The starting design is a nanobody against an MGMT family protein from Vibrionaceae.

Target: MKWNQLLDLLKSSLPLGSITTYGELSDHLFGHREGGQSVRSMLQAAVDSDFTNSRFTNRVIYTNGKVADVNGQIYQLEAEGIEIKDNRVDLSKVKLVTF

Starting nanobody: QWQLVESGGGLVQAGGSLRLSCTASGFTVSSVLMGWYRQTAGNEREWVALITRSGSTSYADSVKGRFTISRDNAKNTVYLQMNSLKPEDTAVYYCTADSDDDGDSDDFLYWGQGTPVTVSS

Modelled complex:
Amino acid sequence: MKWNQLLDLLKSSLPLGSITTYGELSDHLFGHREGGQSVRSMLQAAVDSDFTNSRFTNRVIYTNGKVADVNGQIYQLEAEGIEIKDNRVDLSKVKLVTF
Amino acid sequence: QWQLVESGGGLVQAGGSLRLSCTASGFTVSSVLMGWYRQTAGNEREWVALITRSGSTSYADSVKGRFTISRDNAKNTVYLQMNSLKPEDTAVYYCTADSDDDGDSDDFLYWGQGTPVTVSS
Repeated sequence: MKWNQLLDLLKSSLPLGSITTYGELSDHLFGHREGGQSVRSMLQAAVDSDFTNSRFTNRVIYTNGKVADVNGQIYQLEAEGIEIKDNRVDLSKVKLVTF
Repeated sequence: QWQLVESGGGLVQAGGSLRLSCTASGFTVSSVLMGWYRQTAGNEREWVALITRSGSTSYADSVKGRFTISRDNAKNTVYLQMNSLKPEDTAVYYCTADSDDDGDSDDFLYWGQGTPVTVSS
């Protein structure tokens, strides 16, 4: 599966102000939560191809709520109304999309 | 230090078979998610097959029924058996190791150096 199909999933499933996690995507794609680095590699390939894809990939965070400061992710999520404290989202306060 | 070394690539006619090998050092192949990716000329790398710590396997739709991933823990090696090869399977094949457990790892996916496969029509 190429990153295009993963990106299409994000576009159709993650509206502005919602998020998902690498663990949720791994479980959906592979049937297990062991592929988080694999998912992240696919999402970065999408951004490397066209940086505007970061608009969708930035809505994917770590399963424990941690947010990396790459591709403008923190700035975008705050602009979308998601509160971030110490590079972490409180998952109980956001629209967390599962598949 | 972690290393992944692929071997077994080469030139094969359409309809033929190849078996790729990936030997790991520095870690045990059953302790991580092992996989195979491929990259065709001018395109991005795409995943092909994965094998979990427990031995469960998954495949990209384009290779289901033709490719089989397996693991030999005694040799610390994973294999990709590629049958019914098509010209579209022509790519550099990379072995990978994903040390993530639950989507919380900020480490990068580990990659081998790749082994080229050419399928002629």

Every structure and binding effect here is inferred by computation, not observed. Residues are numbered sequentially along each chain, without an antibody scheme.

The nanobody's acidic CDR3 runs along target Gly35 to Arg40 and reaches the loop around target Thr63. CDR1 and CDR2 meet target Phe30, His32 and Glu34, while the framework rests against the target's N-terminus. Each mutant is compared with the reference, the best design so far.

## Mutant 1

Problem: Gain, loss or no change from D101S, in CDR3?

Solution: No appreciable change is predicted, so the reference stays. Aspartate and serine both only graze target Arg33 and Glu34, suggesting that this charge matters little.

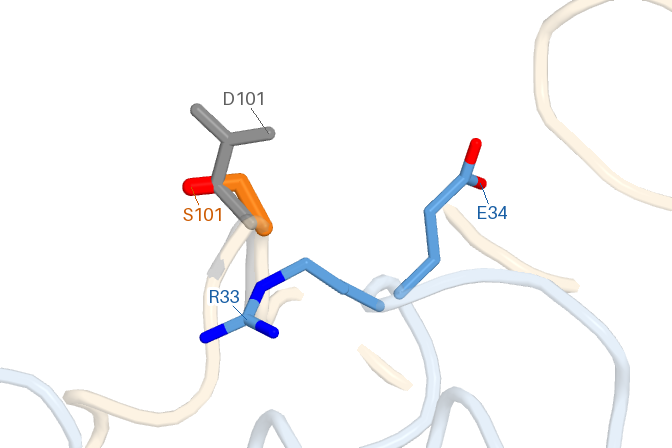
D101S beside target Arg33 and Glu34, with the old side chain gray, the new one orange and target residues blue. Each close-up shows one of several predicted models, with close polar atoms joined by dashes; only those that persist from model to model count as bonds in the text.

## Mutant 2

Problem: True or false: F108A, in CDR3, would outperform the reference?

Solution: True, by prediction, and it becomes the reference. Binder Phe108 lies against target Arg40, whereas alanine hardly reaches it or target Gln37. Reduced contact does not explain the gain, though the loop may settle more easily without the ring.

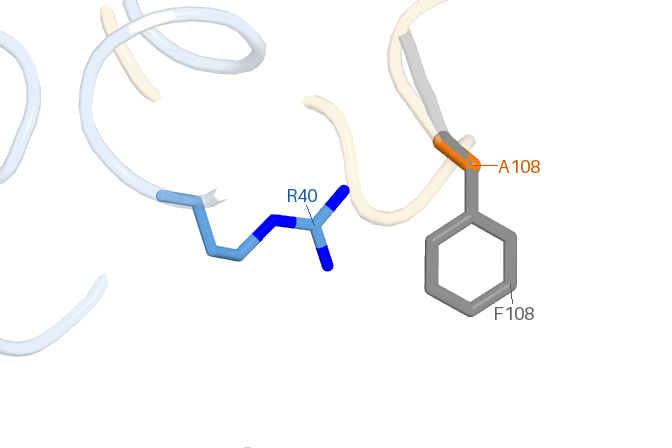
F108A beside target Arg40.

## Mutant 3

Problem: Good or bad for binding: D98I with L109Y, both in CDR3?

Solution: Very bad in the model, and neither is kept. Binder Asp98 hydrogen-bonds to target Gln37 and Ser38, while binder Leu109 rests on both and on target Ser41. The mutant cannot be placed reliably. Isoleucine cannot form those side-chain bonds and tyrosine may crowd the helix, but their effects are not separable.

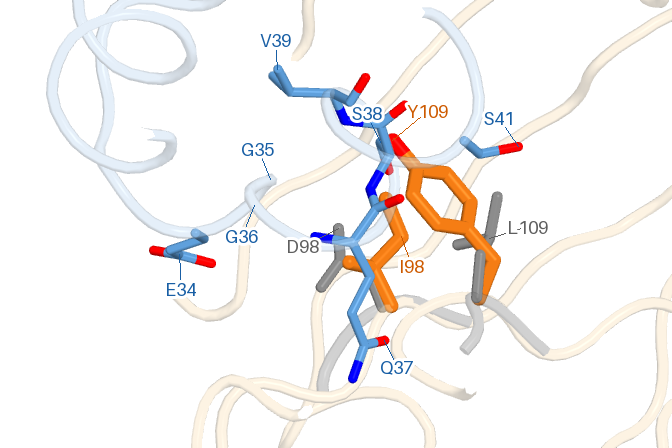
D98I and L109Y overlaid on the earlier pose, near target Gln37, Ser38 and Ser41.

## Mutant 4

Problem: Can you tell whether L33K in CDR1, with D106E in CDR3, damages the interface?

Solution: Yes, predicted binding suffers greatly, and the reference stands. Binder Leu33 contacts target His32 and Glu34; binder Asp106 leans on target Tyr62 and bonds through its backbone to target Arg40. No dependable pose emerges afterward. Either burying lysine's charge or lengthening the acid could be responsible.

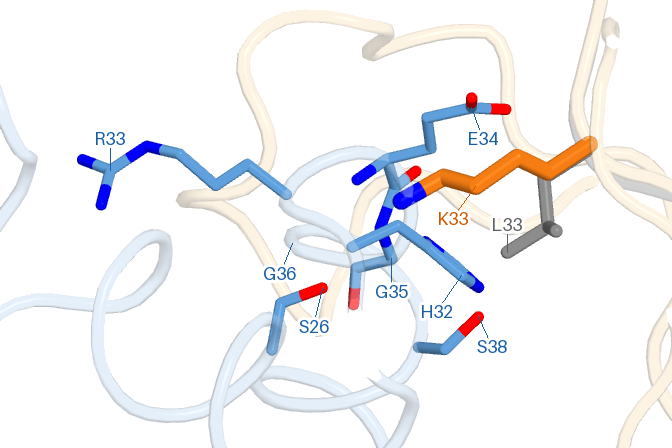
L33K overlaid on the earlier pose, near target His32, Arg33 and Glu34.

## Mutant 5

Problem: Is D101S harmful or helpful now that F108A is present?

Solution: Neither, the prediction suggests, and it is left out. Both side chains again merely brush target Arg33 and Glu34.

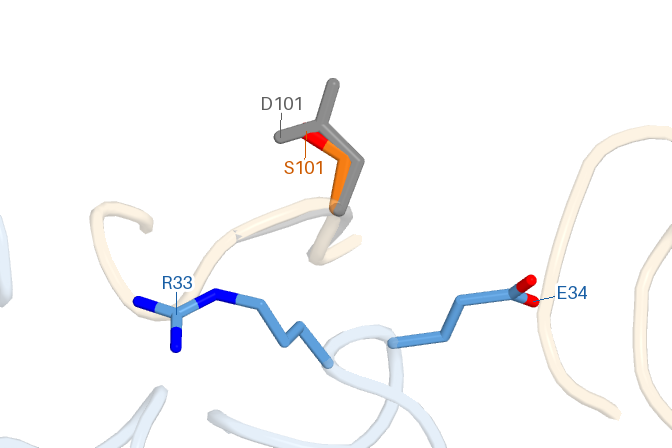
D101S beside target Arg33 and Glu34.

## Mutant 6

Problem: Now, T52S in CDR2: good idea or bad idea?

Solution: Good idea: predicted affinity rises, and this is the new reference. Threonine touches target His32 and Glu34; serine, a methyl group smaller, keeps only His32. Binder Ser58 gains a hydrogen bond to the backbone of target Phe30, and binder Asp104 settles against target Thr63, although binder Leu109 leaves target Ser41. Less bulk may let CDR2 seat better.

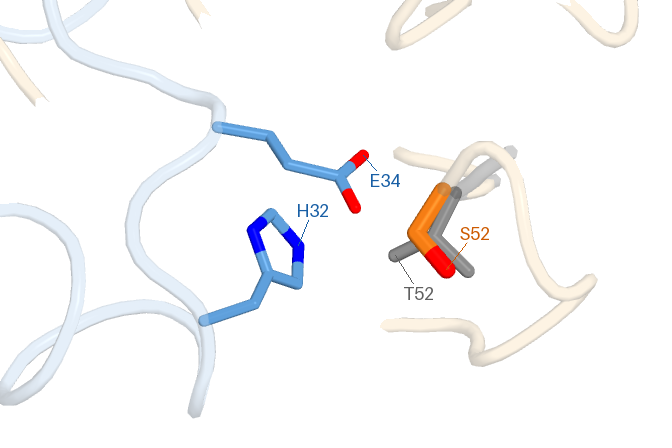
T52S beside target His32 and Glu34.

## Mutant 7

Problem: Gain, loss or no change from L33F, in CDR1?

Solution: A large predicted loss, so leucine stays. The ring keeps target Glu34 but trades His32 for Phe30 and Gly35. Binder Asp102 loses its backbone bond to target Arg33, suggesting that bulk here disturbs CDR3.

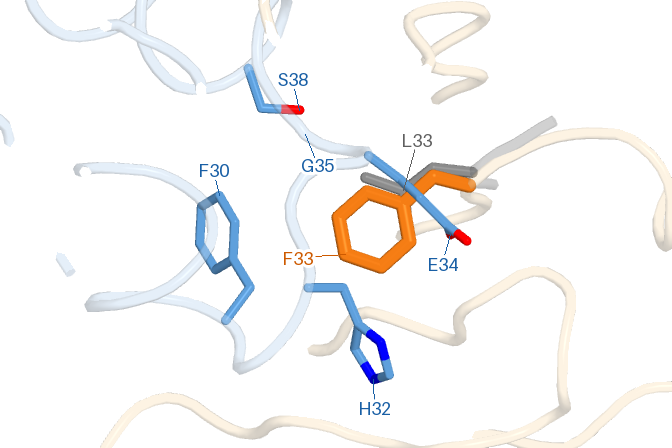
L33F among target Phe30, His32, Glu34 and Gly35.

## Mutant 8

Problem: True or false: L33A in CDR1, with S54G in CDR2, would beat the reference?

Solution: True, as computed, and both are carried forward. Alanine keeps target Glu34 and gives up His32, which binder Leu50 now contacts. Binder Tyr37 gains a hydrogen bond to the backbone of target Ser38, and binder Ser58 swaps its bond to target Phe30 for packing. Binder position 54 has no lasting contact before or after. Relief of crowding is plausible, but so is help from glycine's flexibility.

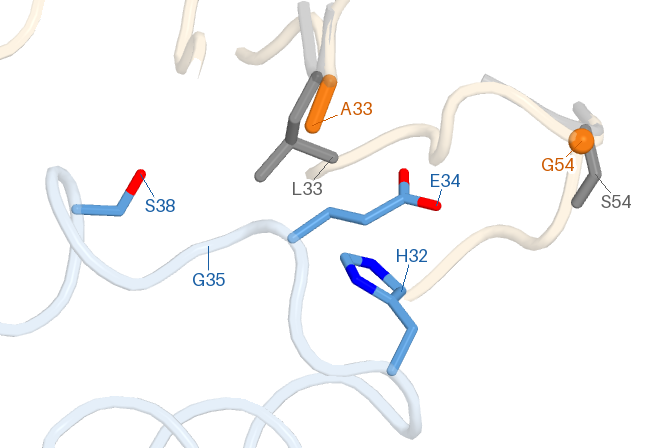
L33A and S54G, with target His32, Glu34, Gly35 and Ser38.

## Mutant 9

Problem: Good or bad for binding: S105W, in CDR3?

Solution: Bad, by a wide predicted margin, and it is dropped. Serine hydrogen-bonds to target Gln37 and, through its backbone, to target Arg40; tryptophan only skims target Tyr62. Binder Ser99 also loses its bonds to Gln37. The indole probably cannot fit this polar network.

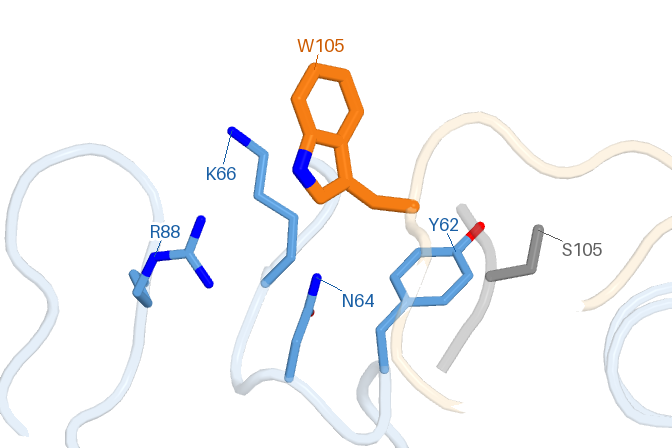
S105W near target Tyr62, Asn64 and Lys66, with the old binder overlaid on the new pose.

## Mutant 10

Problem: Would you say that S52Q, in CDR2, damages the interface?

Solution: Yes, binding is expected to suffer badly, so serine stays. It fits against target His32, while the glutamine mutant finds no convincing pose. The longer side chain may simply lack room.

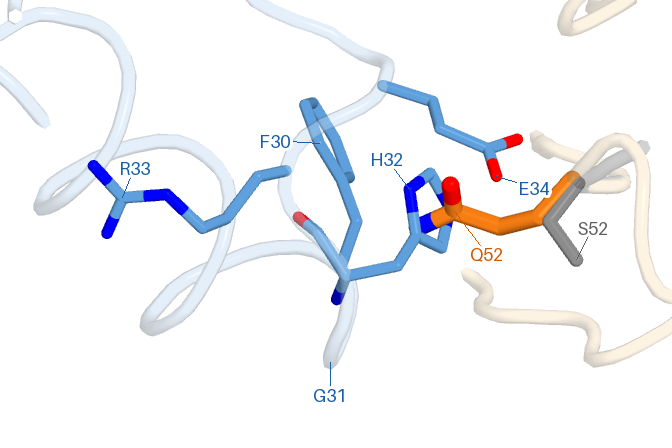
S52Q overlaid on the earlier pose, near target Phe30, His32 and Glu34.

## Mutant 11

Problem: Is L109T, in CDR3, harmful or helpful?

Solution: Very harmful, the model suggests, and it is discarded. Leucine covers target Gln37, Ser38 and Ser41; threonine scarcely reaches target Gln37 and Arg40. The nanobody shifts, losing framework contacts with target Lys2 and Trp3. Leucine's nonpolar reach seems to brace the pose.

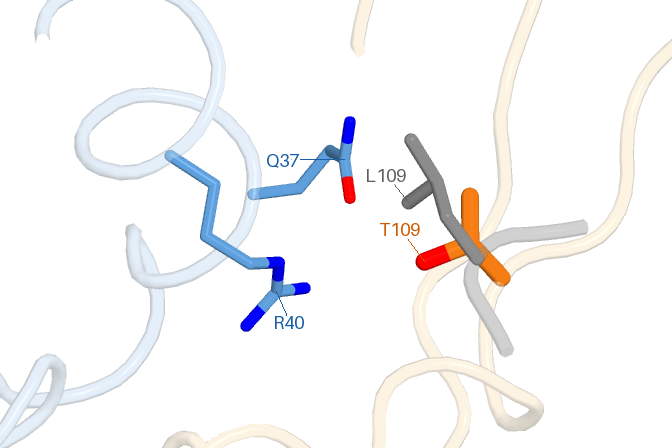
L109T near target Gln37 and Arg40, with the old binder overlaid on the new pose.

## Mutant 12

Problem: So, D102T in CDR3: good idea or bad idea?

Solution: Bad idea; predicted binding drops sharply, and aspartate stays. It forms a salt bridge and a backbone bond with target Arg33, plus a backbone bond to target Thr63. Threonine retains only a faint touch on Thr63, so the charge probably helps pin this loop.

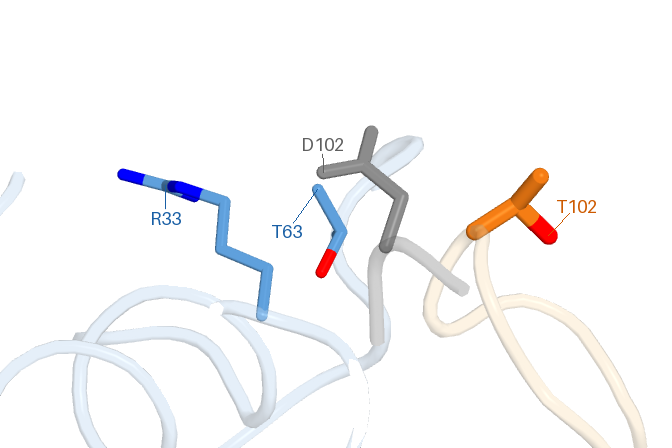
D102T with target Arg33 and Thr63.

## Mutant 13

Problem: Gain, loss or no change from D98S with G103F, both in CDR3?

Solution: A heavy computed loss, leaving the reference unchanged. Binder Asp98 bonds to the backbone of target Gly36, Gln37 and Ser38, the start of a helix, where negative charge is generally welcome. Binder Gly103 bonds through its backbone to target Thr63. The mutant has no trustworthy pose; lost charge, added bulk or both may be responsible.

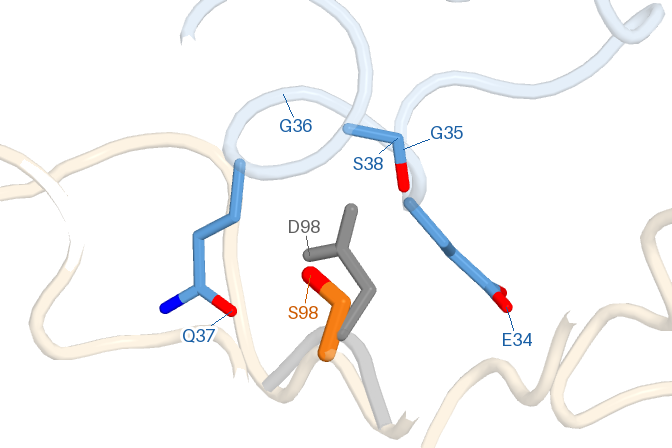
D98S overlaid on the earlier pose, near target Gly36, Gln37 and Ser38.

## Mutant 14

Problem: True or false: S105M, in CDR3, would outperform the reference?

Solution: False, it is predicted to fall far short and is not kept. Methionine contacts target Tyr62 and Ala68 but forfeits serine's bonds to target Gln37 and Arg40. Binder Asp107 loses its Arg40 bond too. As with tryptophan, nonpolar bulk seems a poor substitute for the hydroxyl.

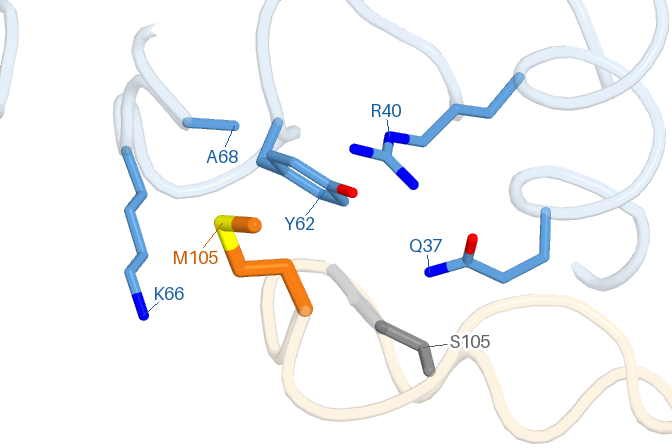
S105M among target Gln37, Arg40, Tyr62 and Ala68.

## Mutant 15

Problem: Good or bad for binding: S52F in CDR2, with D100G in CDR3?

Solution: Very bad, by prediction, and both are dropped. Phenylalanine extends serine's contact with target His32 to Phe30 and Glu34. Glycine loses aspartate's bond to the backbone of target Gly36, and binder Asp98 and Asp102 also lose hydrogen bonds. Either change could cause the decline.

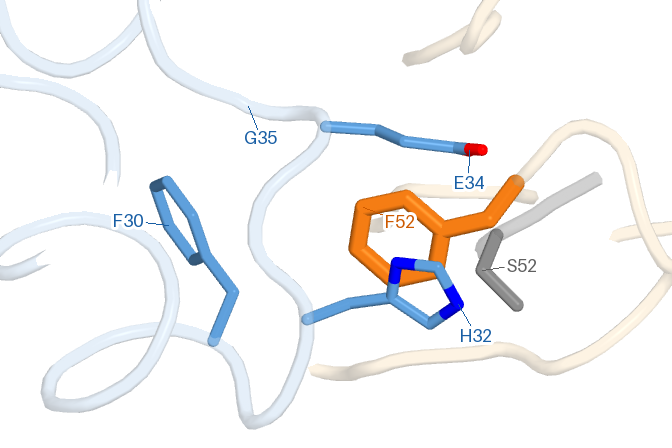
S52F among target Phe30, His32, Glu34 and Gly35.

## Mutant 16

Problem: Can you tell whether D100N alone damages the interface?

Solution: Yes, modelled binding suffers severely, and the reference holds. Aspartate bonds to target Gly36 and lies against Gln37; asparagine only grazes target Glu34. Binder Asp102 also loses its salt bridge to target Arg33. Since asparagine is similar in size, the missing charge probably matters.

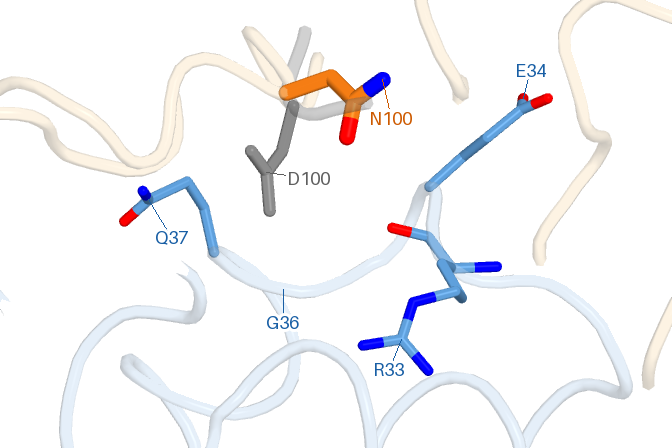
D100N near target Arg33, Glu34, Gly36 and Gln37.

## What this target wants

The best design is mutant 8, carrying L33A, T52S, S54G and F108A, and it is predicted to bind far better than the start.

Final nanobody: QWQLVESGGGLVQAGGSLRLSCTASGFTVSSVAMGWYRQTAGNEREWVALISRGGSTSYADSVKGRFTISRDNAKNTVYLQMNSLKPEDTAVYYCTADSDDDGDSDDALYWGQGTPVTVSS

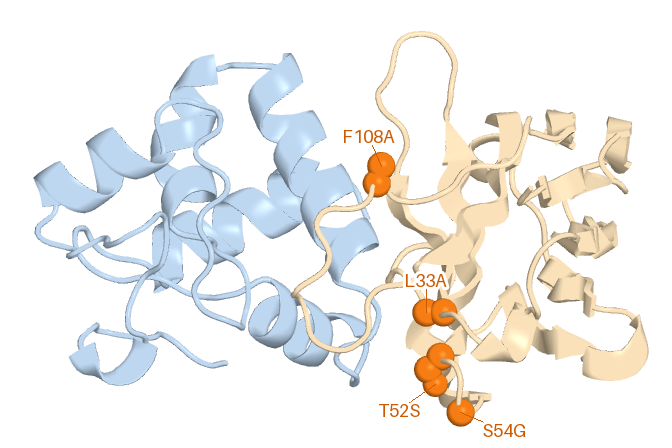
The final complex, with the target pale blue, the binder pale orange and side chains that differ from the start as orange spheres.

The predictions favor an interface carried by CDR3: aspartates at binder positions 100 and 102 for target Gly36 and Arg33, a small hydroxyl at 105 for target Gln37, and leucine at 109 against the helix. Binder Asp98 and Gly103 look important too, though neither is changed alone. Binder position 101 tolerates serine.

Elsewhere they favor small binder side chains: serine at 52, alanine at 108, and alanine at 33 together with glycine at 54. They argue against adding bulk at 33, 52 or 105, shortening 109, or neutralizing 100 or 102.